Nanobody mutations against bacterial nitrogen regulatory protein P-II

The target was the bacterial nitrogen regulatory protein P-II, shown here as the chain that was modelled: MKLLIAIIKPSRLEEVRQALNSLDVHGMTVTEVKGYGRQKGHSEIYRGTEYAVHFLPKLKVEIAVDAAQVDAVATAIKDSAQTGRIGDGKIFILDLEQAIRIRTGETGTEAL
The binder was a nanobody, starting from this sequence: DVQLQESGGGSVQAGGSLTLSCTASGLDLSKNATGWYRQAPGKERELIATINSKGKLLYKDSVQGRFIITRDNTGDNTKSTVTLQMNRLKPEDTAVYYCNTYDSSTSKSTWGQGTRVTVSS

Co-folded model of the target and the binder:
């Protein structure tokens, strides 16, 4: 089992959702986050630090999948979230030791 | 367990057509999605087209209007054939094409062995 964590532009969420729906991948969690990175634009010094003005809104999308499906899901997210511009984000893929469906107590891939 | 049979690859001149076929069995067809992916030499695998359990289609922009995915179900809702009709083929469509199936009720997925498509200029 794998856990995918995708950091994407907020404007790309619907395209990602449609791509995952077209794979019948339904379990996703979205969290609003701030991303820090290299951006062209203005910067400010605030209380002796510059980095605070470079945080930009991003979405964190979390998806747990069978290991055999991870490449399909990663490809779908990358292709649907991509704009070709700075700030498109990253996909992190982690080993997932266990999943438990709270309603039924099913474990492993059956819980996904 | 899911079982796949892929067919339809081959060589064709630019502008020609090919039809790929993927027969999947051992699925709950009310819960399955099927898709076509391709990998050109030295490139990452990319999504080409999918059809989900509810019949929703997705195409990669570079094949929109040229490729058509269709599904025909057979048996007691446990077997399907998913077809990729590839029209107006270009040399850049040269790749190994893979079928992928996903059953959302079991979270099981299976990759095909791939079928080679070569498009000559």
């Amino acid at each position: 089992m794998k856990l995918l964590i995708a950091i994407i532009k907020p404007s790309r969420l619907e395209e990602v959702r449609q791509a995952l729906n077209s794979l019948d991948v339904h379990g996703m969690t979205v969290t609003e986050v701030k991303g820090y990175g290299r951006q062209k634009g203005h910067s400010e010094i605030y209380r002796g630090t510059e980095y605070a003005v470079h945080f930009l809104p991003k979405l964190k999308v979390e998806i747990a999948v069978d290991a055999a499906q991870v490449d399909a899901v990663a490809t779908a997210i990358k292709d649907s979230a991509q704009t070709g511009r700075i700030g498109d984000g990253k996909i992190f893929i982690l080993d997932l030791e266990q999943a438990i469906r709270i309603r039924t107590g099913e474990t492993g891939t059956e819980a996904l | 367990d899911v079982q796949l049979q892929e067919s339809g690859g081959g060589s064709v001149q630019a502008g020609g057509s090919l039809t790929l076929s993927c027969t999947a069995s051992g699925l709950d067809l009310s819960k399955n999605a099927t898709g076509w992916y391709r990998q050109a030499p030295g490139k990452e695998r990319e999504l080409i087209a999918t059809i989900n359990s509810k019949g929703k289609l997705l195409y990669k922009d570079s094949v929109q209007g040229r490729f058509i995915i269709t599904r025909d179900n057979t048996g007691d809702n446990t077997k399907s054939t998913v077809t990729l009709q590839m029209n107006r083929l270009k040399p850049e469509d040269t790749a190994v094409y893979y079928c992928n199936t996903y059953d959302s009720s079991t979270s099981k997925s299976t990759w095909g062995q791939g079928t080679r498509v070569t498009v000559s200029s």
Nothing here was measured: the structures are predictions, and every outcome rests on how a structure prediction model rated the interface, not on an assay. Residues are numbered sequentially along each chain, not by an antibody scheme.

The first round paired K56N in the binder's CDR2 with S107R in its CDR3. The pair outperformed the starting design in silico and became the current lead. Lys56 had made only slight contact with the target's Gln18, Asn21 and Ser22, and Asn56 kept just a light touch on Asn21. Ser107 had brushed the target's Asp66, Thr109 and Leu112; Arg107 hydrogen-bonded to Thr109 and formed a salt bridge with Glu110. The new charge pairing probably helped, though this round alone could not separate the two mutations.

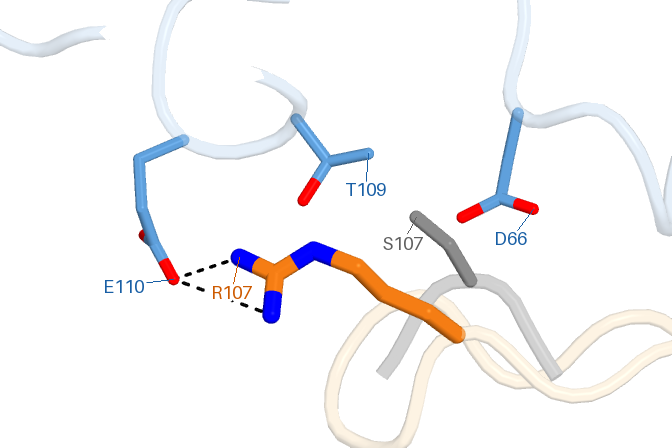
S107R in the binder, old side chain gray and new one orange, beside the target's Asp66, Thr109 and Glu110 in blue. Throughout, dashed lines are the polar contacts of just the one model drawn; the text follows the consensus of the predictions, so the two can differ.

The next round combined N100S and R107Y, both in CDR3. It underperformed the current lead in silico by a wide margin, and the lead stayed. Asn100 had only grazed the target's Ala72, whereas Arg107 held Thr109 and Glu110. The model gave no reliable placement for the double mutant, so its new contacts cannot be read. Tyrosine has no positive charge to pair with Glu110, which may have contributed, but the share owed to N100S is unknown.

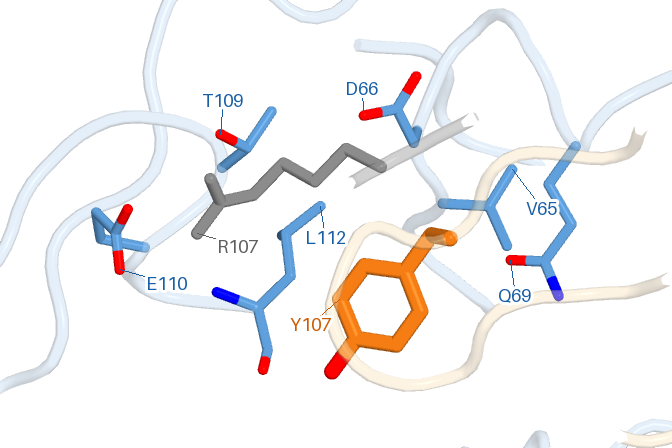
R107Y in the binder, near the target's Asp66, Thr109 and Glu110.

R107S was then tried alone, returning position 107 to its original residue while keeping Asn56. It underperformed the current lead in silico, a plain loss, and was not carried forward. Ser107 kept only faint contact with the target's Asp66 and Thr109, without the hydrogen bond or the salt bridge to Glu110. Because nothing else changed, this comparison supports arginine itself as useful, most likely through its charge.

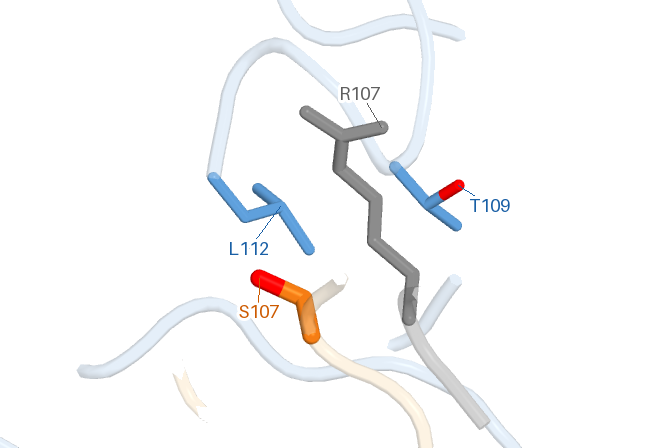
R107S in the binder, with the target's Thr109 and Leu112.

Attention moved to CDR2 with N52G and S53Y together. The pair fell far behind the current lead in silico, so the lead was unchanged. The Asn52 side chain had hydrogen-bonded to the backbone of the target's Asn21 and rested against Ser22 and Asp24. Ser53 had bonded to Asp24 through both its backbone and its side chain. No dependable pose emerged for the variant. Glycine removes a polar side chain and tyrosine adds much bulk, so either change could plausibly have hurt; the round does not say which.

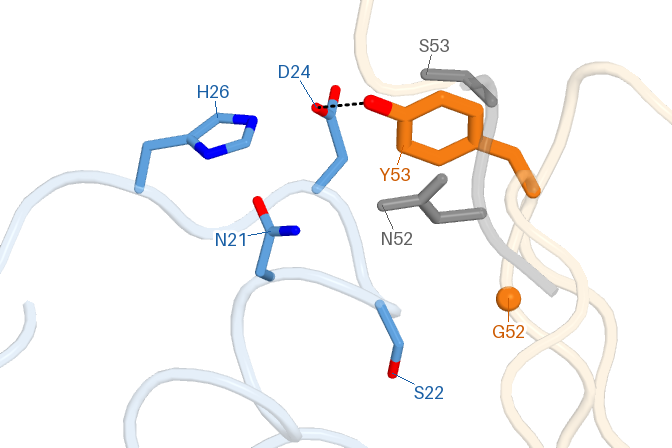
N52G and S53Y in the binder, facing the target's Asn21, Ser22 and Asp24.

A33G, a single mutation in CDR1, also underperformed the current lead in silico, and by a large margin. It was dropped. Ala33 had sat against the target's Leu23 and Asp24, with its backbone hydrogen-bonded to Asp24. The prediction offered no trustworthy arrangement for Gly33. Losing even alanine's small side chain probably cost useful contact here.

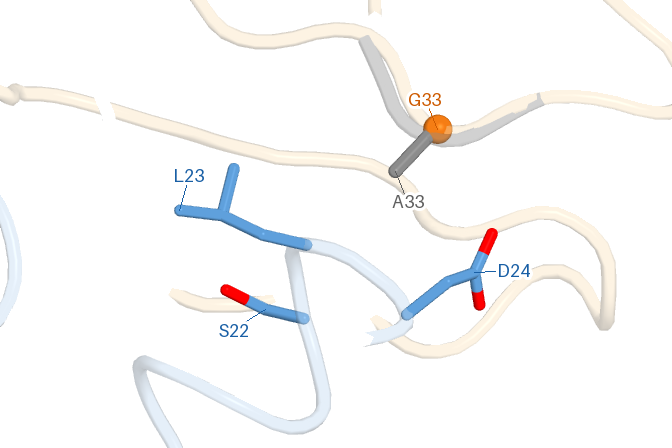
A33G in the binder, by the target's Ser22, Leu23 and Asp24.

N52Q tested a longer side chain with the same amide group. It was far worse than the current lead in silico, and the lead held. Asn52 still had its hydrogen bond to the Asn21 backbone and its contacts with Ser22 and Asp24 on the target. Gln52 yielded no pose firm enough to interpret. Since the chemistry is nearly the same, the extra length is the likelier problem.

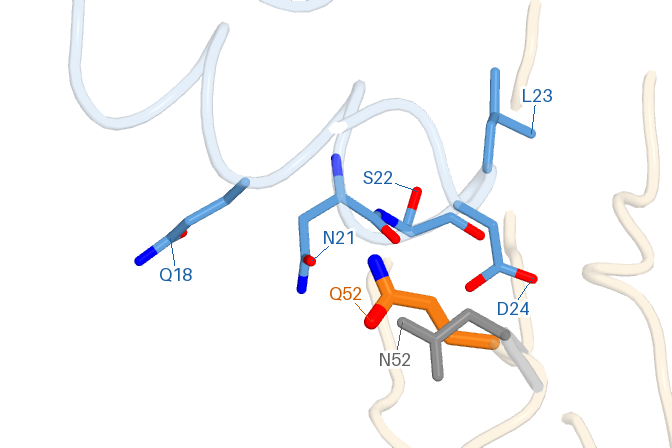
N52Q in the binder, near the target's Asn21, Ser22 and Asp24.

The following round joined T50D in CDR2 to Y102L in CDR3. It strongly underperformed in silico and left the current lead in place. Thr50 had hydrogen-bonded to the target's Ser22, while Tyr102 lay against Asp66 and Gln69. The model could not place the variant with confidence. The mutations brought in a negative charge and removed an aromatic ring, but which of these mattered remains open.

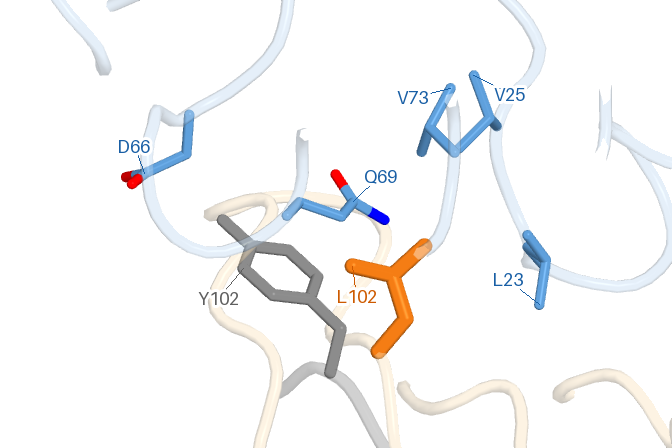
Y102L in the binder, with the target's Asp66 and Gln69 among the residues drawn.

I51A in CDR2 and Y102G in CDR3 were tested together next. This pair, too, trailed the current lead by a wide margin in silico and was set aside. Ile51 had only a marginal contact with the target's Ser22, while Tyr102 covered Asp66 and Gln69. Again, the predicted pose was too uncertain to describe. Stripping the whole side chain from position 102 is a plausible cause, though I51A may have added to it.

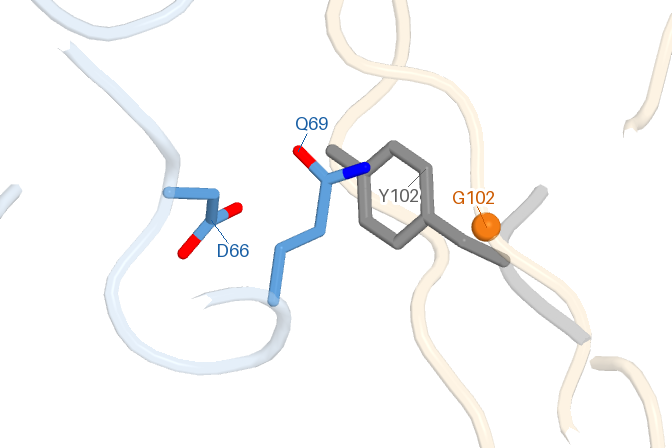
Y102G in the binder, opposite the target's Asp66 and Gln69.

N100Y, a single CDR3 mutation, outperformed the current lead in silico and replaced it. Asn100 had scarcely reached the target's Ala72; Tyr100 lay against both Leu23 and Ala72. A large aromatic side chain probably suits these nonpolar neighbors better than a short polar one.

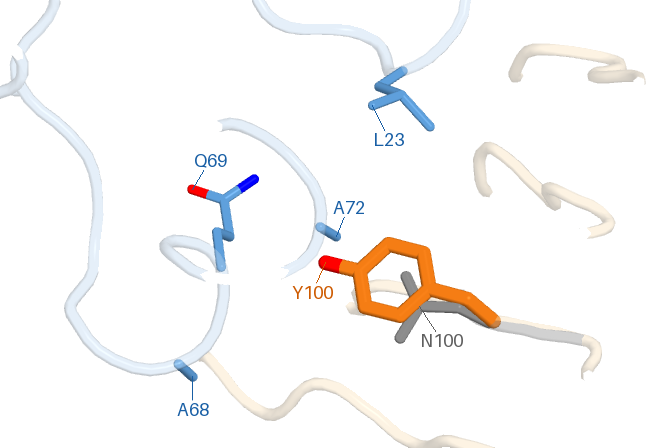
N100Y in the binder, with the target's Leu23 and Ala72 among the residues drawn.

L58Y in CDR2 likewise outperformed the current lead in silico and was carried forward. Leu58 had rested on the target's Gln18, Ala19 and Ser22. Tyr58 kept Gln18 and Ala19, gave up Ser22, and added contact and a hydrogen bond with Glu15. Elsewhere, the binder's Thr50 regained contact with Leu23 and Asn52 gained a hydrogen bond to Asp24, while the binder's Glu46 came near the like-charged Asp79. Tyrosine's mix of ring and hydroxyl probably fits this partly polar helix surface better than leucine.

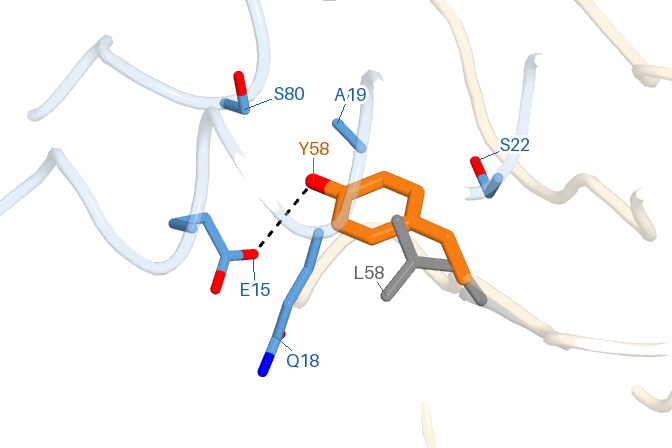
L58Y in the binder, against the target's Glu15, Gln18 and Ala19.

Y58A and Y102W were then made together. They underperformed the current lead in silico by a large margin, so both tyrosines stayed. The predicted binding pose shifted: Ala58 now met the target's Ala68, and Trp102 left Asp66 and Gln69 for Ala19, Ala76 and Asp79, with a hydrogen bond to Asp79. Thr50 lost Leu23, and Asn52 lost its contacts with Asp24. Removing the large side chain at 58 may have loosened the original arrangement, but the two effects cannot be separated.

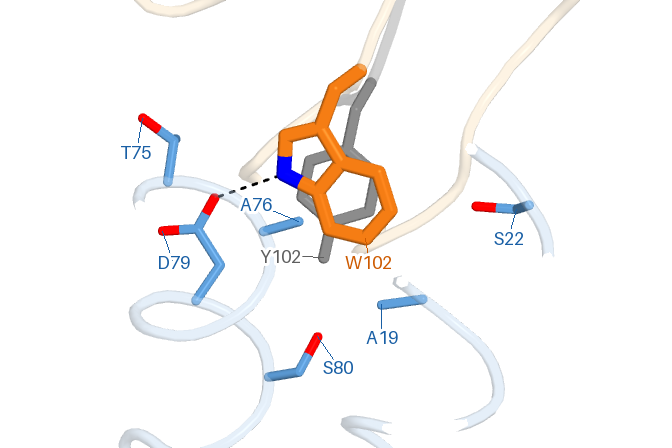
Y102W in the binder, near the target's Ala19, Ala76 and Asp79.

N52H returned to the middle of CDR2. It was far worse than the current lead in silico and was rejected. Asn52 had been hydrogen-bonded to the Asn21 backbone and to Asp24 on the target, with Ser22 also in contact. His52 gave no pose that could be relied on. As with glutamine, a bulkier polar side chain seems poorly accommodated.

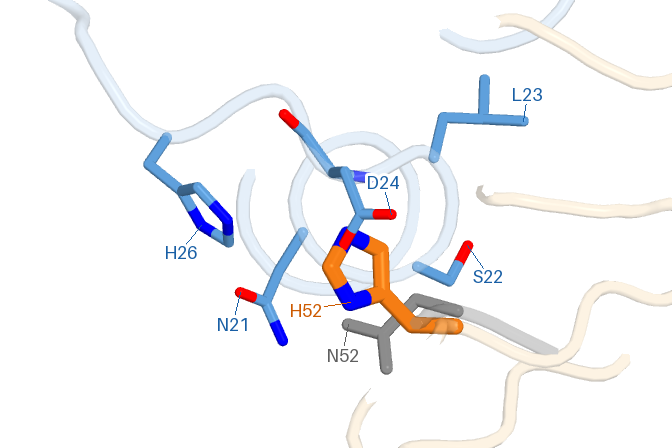
N52H in the binder, facing the target's Asn21, Ser22 and Asp24.

Y102F, made alone in CDR3, performed about level with the current lead in silico, so the lead was kept. Phe102 stayed against the target's Asp66 and Gln69 but lost the hydrogen bond to Asp66. Meanwhile, the binder's Arg107 gained a salt bridge with Asp66. The ring appears to matter more than the hydroxyl, although Arg107's new contact may have masked a small cost.

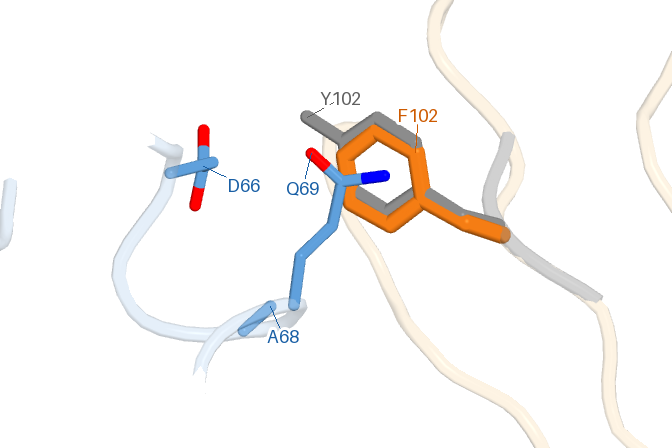
Y102F in the binder, by the target's Asp66 and Gln69.

A33G came back together with Y100D. The pair underperformed the current lead in silico by a wide margin and was discarded. Ala33 had its contacts with the target's Leu23 and Asp24, and Tyr100 sat on Ala72. No credible pose was obtained for the variant. A33G had already been far worse alone, which could account for the result, so little can be concluded about aspartate at 100.

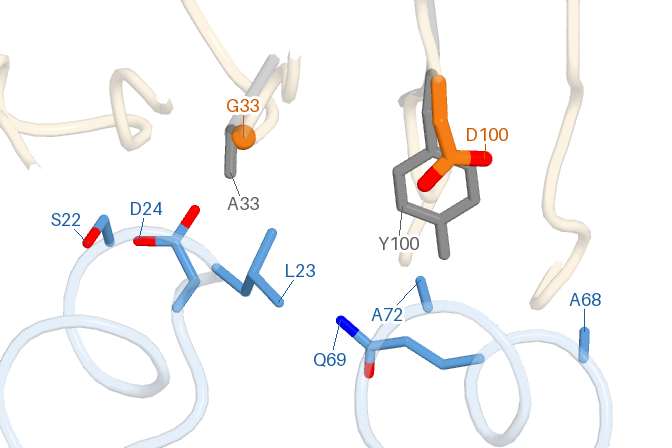
A33G and Y100D in the binder, with the target's Leu23, Asp24 and Ala72 among the residues drawn.

I51Y and S53R, both in CDR2, came next. Together they underperformed the current lead in silico, a plain loss, and were not kept. Tyr51 touched the target's Ser22 as slightly as Ile51 had. Arg53 made a salt bridge with Asp24 but lost the serine's hydrogen bonds to it, including the backbone one. Arg107 even gained contacts with Asp66 and the Thr109 backbone. The contacts do not clearly explain the loss; a favorable charge pair was evidently not enough.

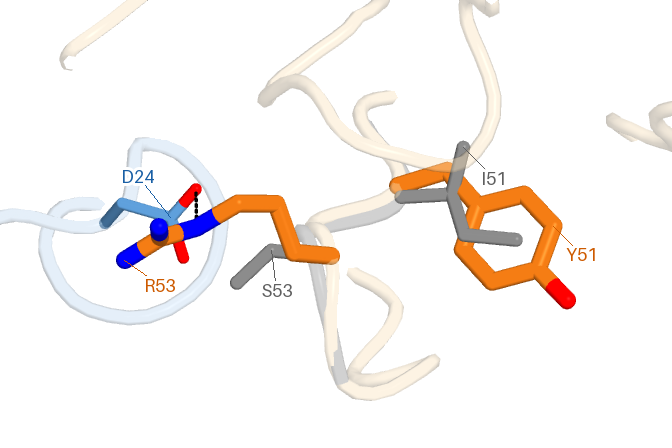
I51Y and S53R in the binder, beside the target's Asp24.

N52S outperformed the current lead in silico and took its place. Asn52 had bonded to the Asn21 backbone and to Asp24 on the target. Ser52 gave up those bonds, stayed against Ser22 and formed a backbone-to-backbone hydrogen bond with it. Serine's smaller size may suit this spot, but the contact list alone, with side-chain bonds lost, does not fully account for the gain.

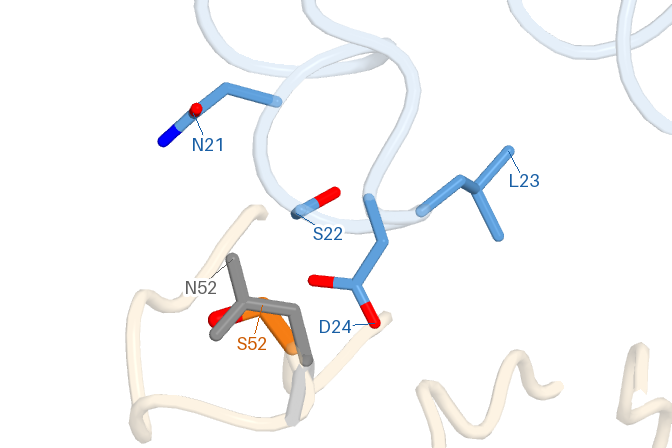
N52S in the binder, near the target's Asn21, Ser22 and Asp24.

N32Y in CDR1 was roughly equal to the current lead in silico, and the lead was retained. Asn32 had only a slight contact with the target's Asp24, and Tyr32 had no more. The added ring apparently found little to hold.

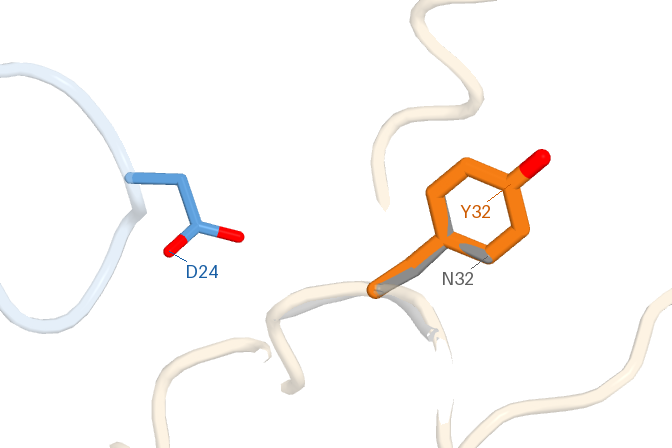
N32Y in the binder, close to the target's Asp24.

N56D in CDR2 also matched the current lead in silico without displacing it. Asn56 had lightly touched the target's Asn21 and Ser22; Asp56 formed a hydrogen bond with Asn21. That one extra polar contact brought no visible predicted benefit.

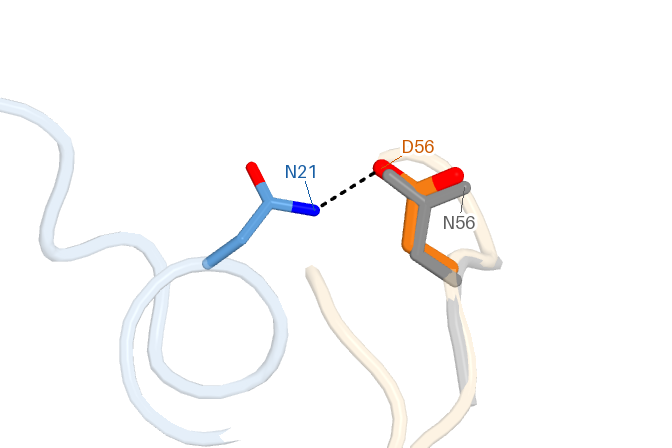
N56D in the binder, next to the target's Asn21.

The overall best was therefore the N52S design, which also carried K56N, S107R, N100Y and L58Y. It outperformed the starting design in silico by a large margin, with a confidently predicted interface: DVQLQESGGGSVQAGGSLTLSCTASGLDLSKNATGWYRQAPGKERELIATISSKGNLYYKDSVQGRFIITRDNTGDNTKSTVTLQMNRLKPEDTAVYYCYTYDSSTRKSTWGQGTRVTVSS

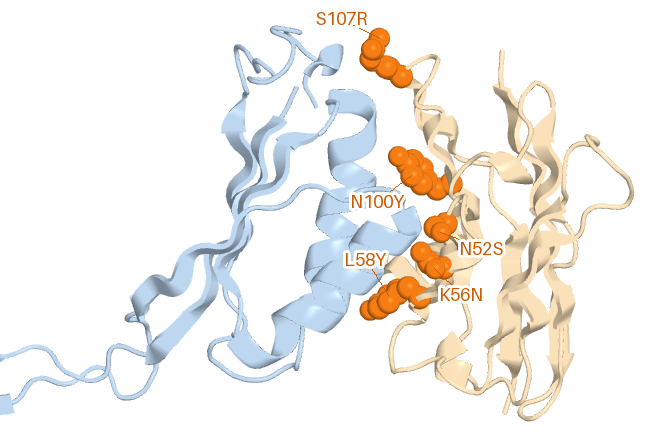
The whole complex, target pale blue and binder pale orange, with side chains that differ from the start shown as orange spheres.

Taken together, the predictions favor a binder that meets this target with small residues in the middle and aromatic or charged ones around them. Near the target's Ser22, Leu23 and Asp24, they favor alanine at 33 over glycine and serine at 52 over asparagine, with the longer glutamine and bulkier histidine best avoided. Serine at 53 is worth keeping for its bonds to Asp24, although its replacements were tested only in pairs. Tyrosine is favored over leucine at 58, beside Glu15, Gln18 and Ala19, and over asparagine at 100, beside Ala72. At 102, an aromatic ring against Asp66 and Gln69 is favored: tyrosine and phenylalanine were equivalent, while leucine, glycine and tryptophan failed only in combinations. At 107, arginine is favored over serine for reaching Thr109 and Glu110. Positions 32 and 56 look tolerant, so effort is better spent elsewhere.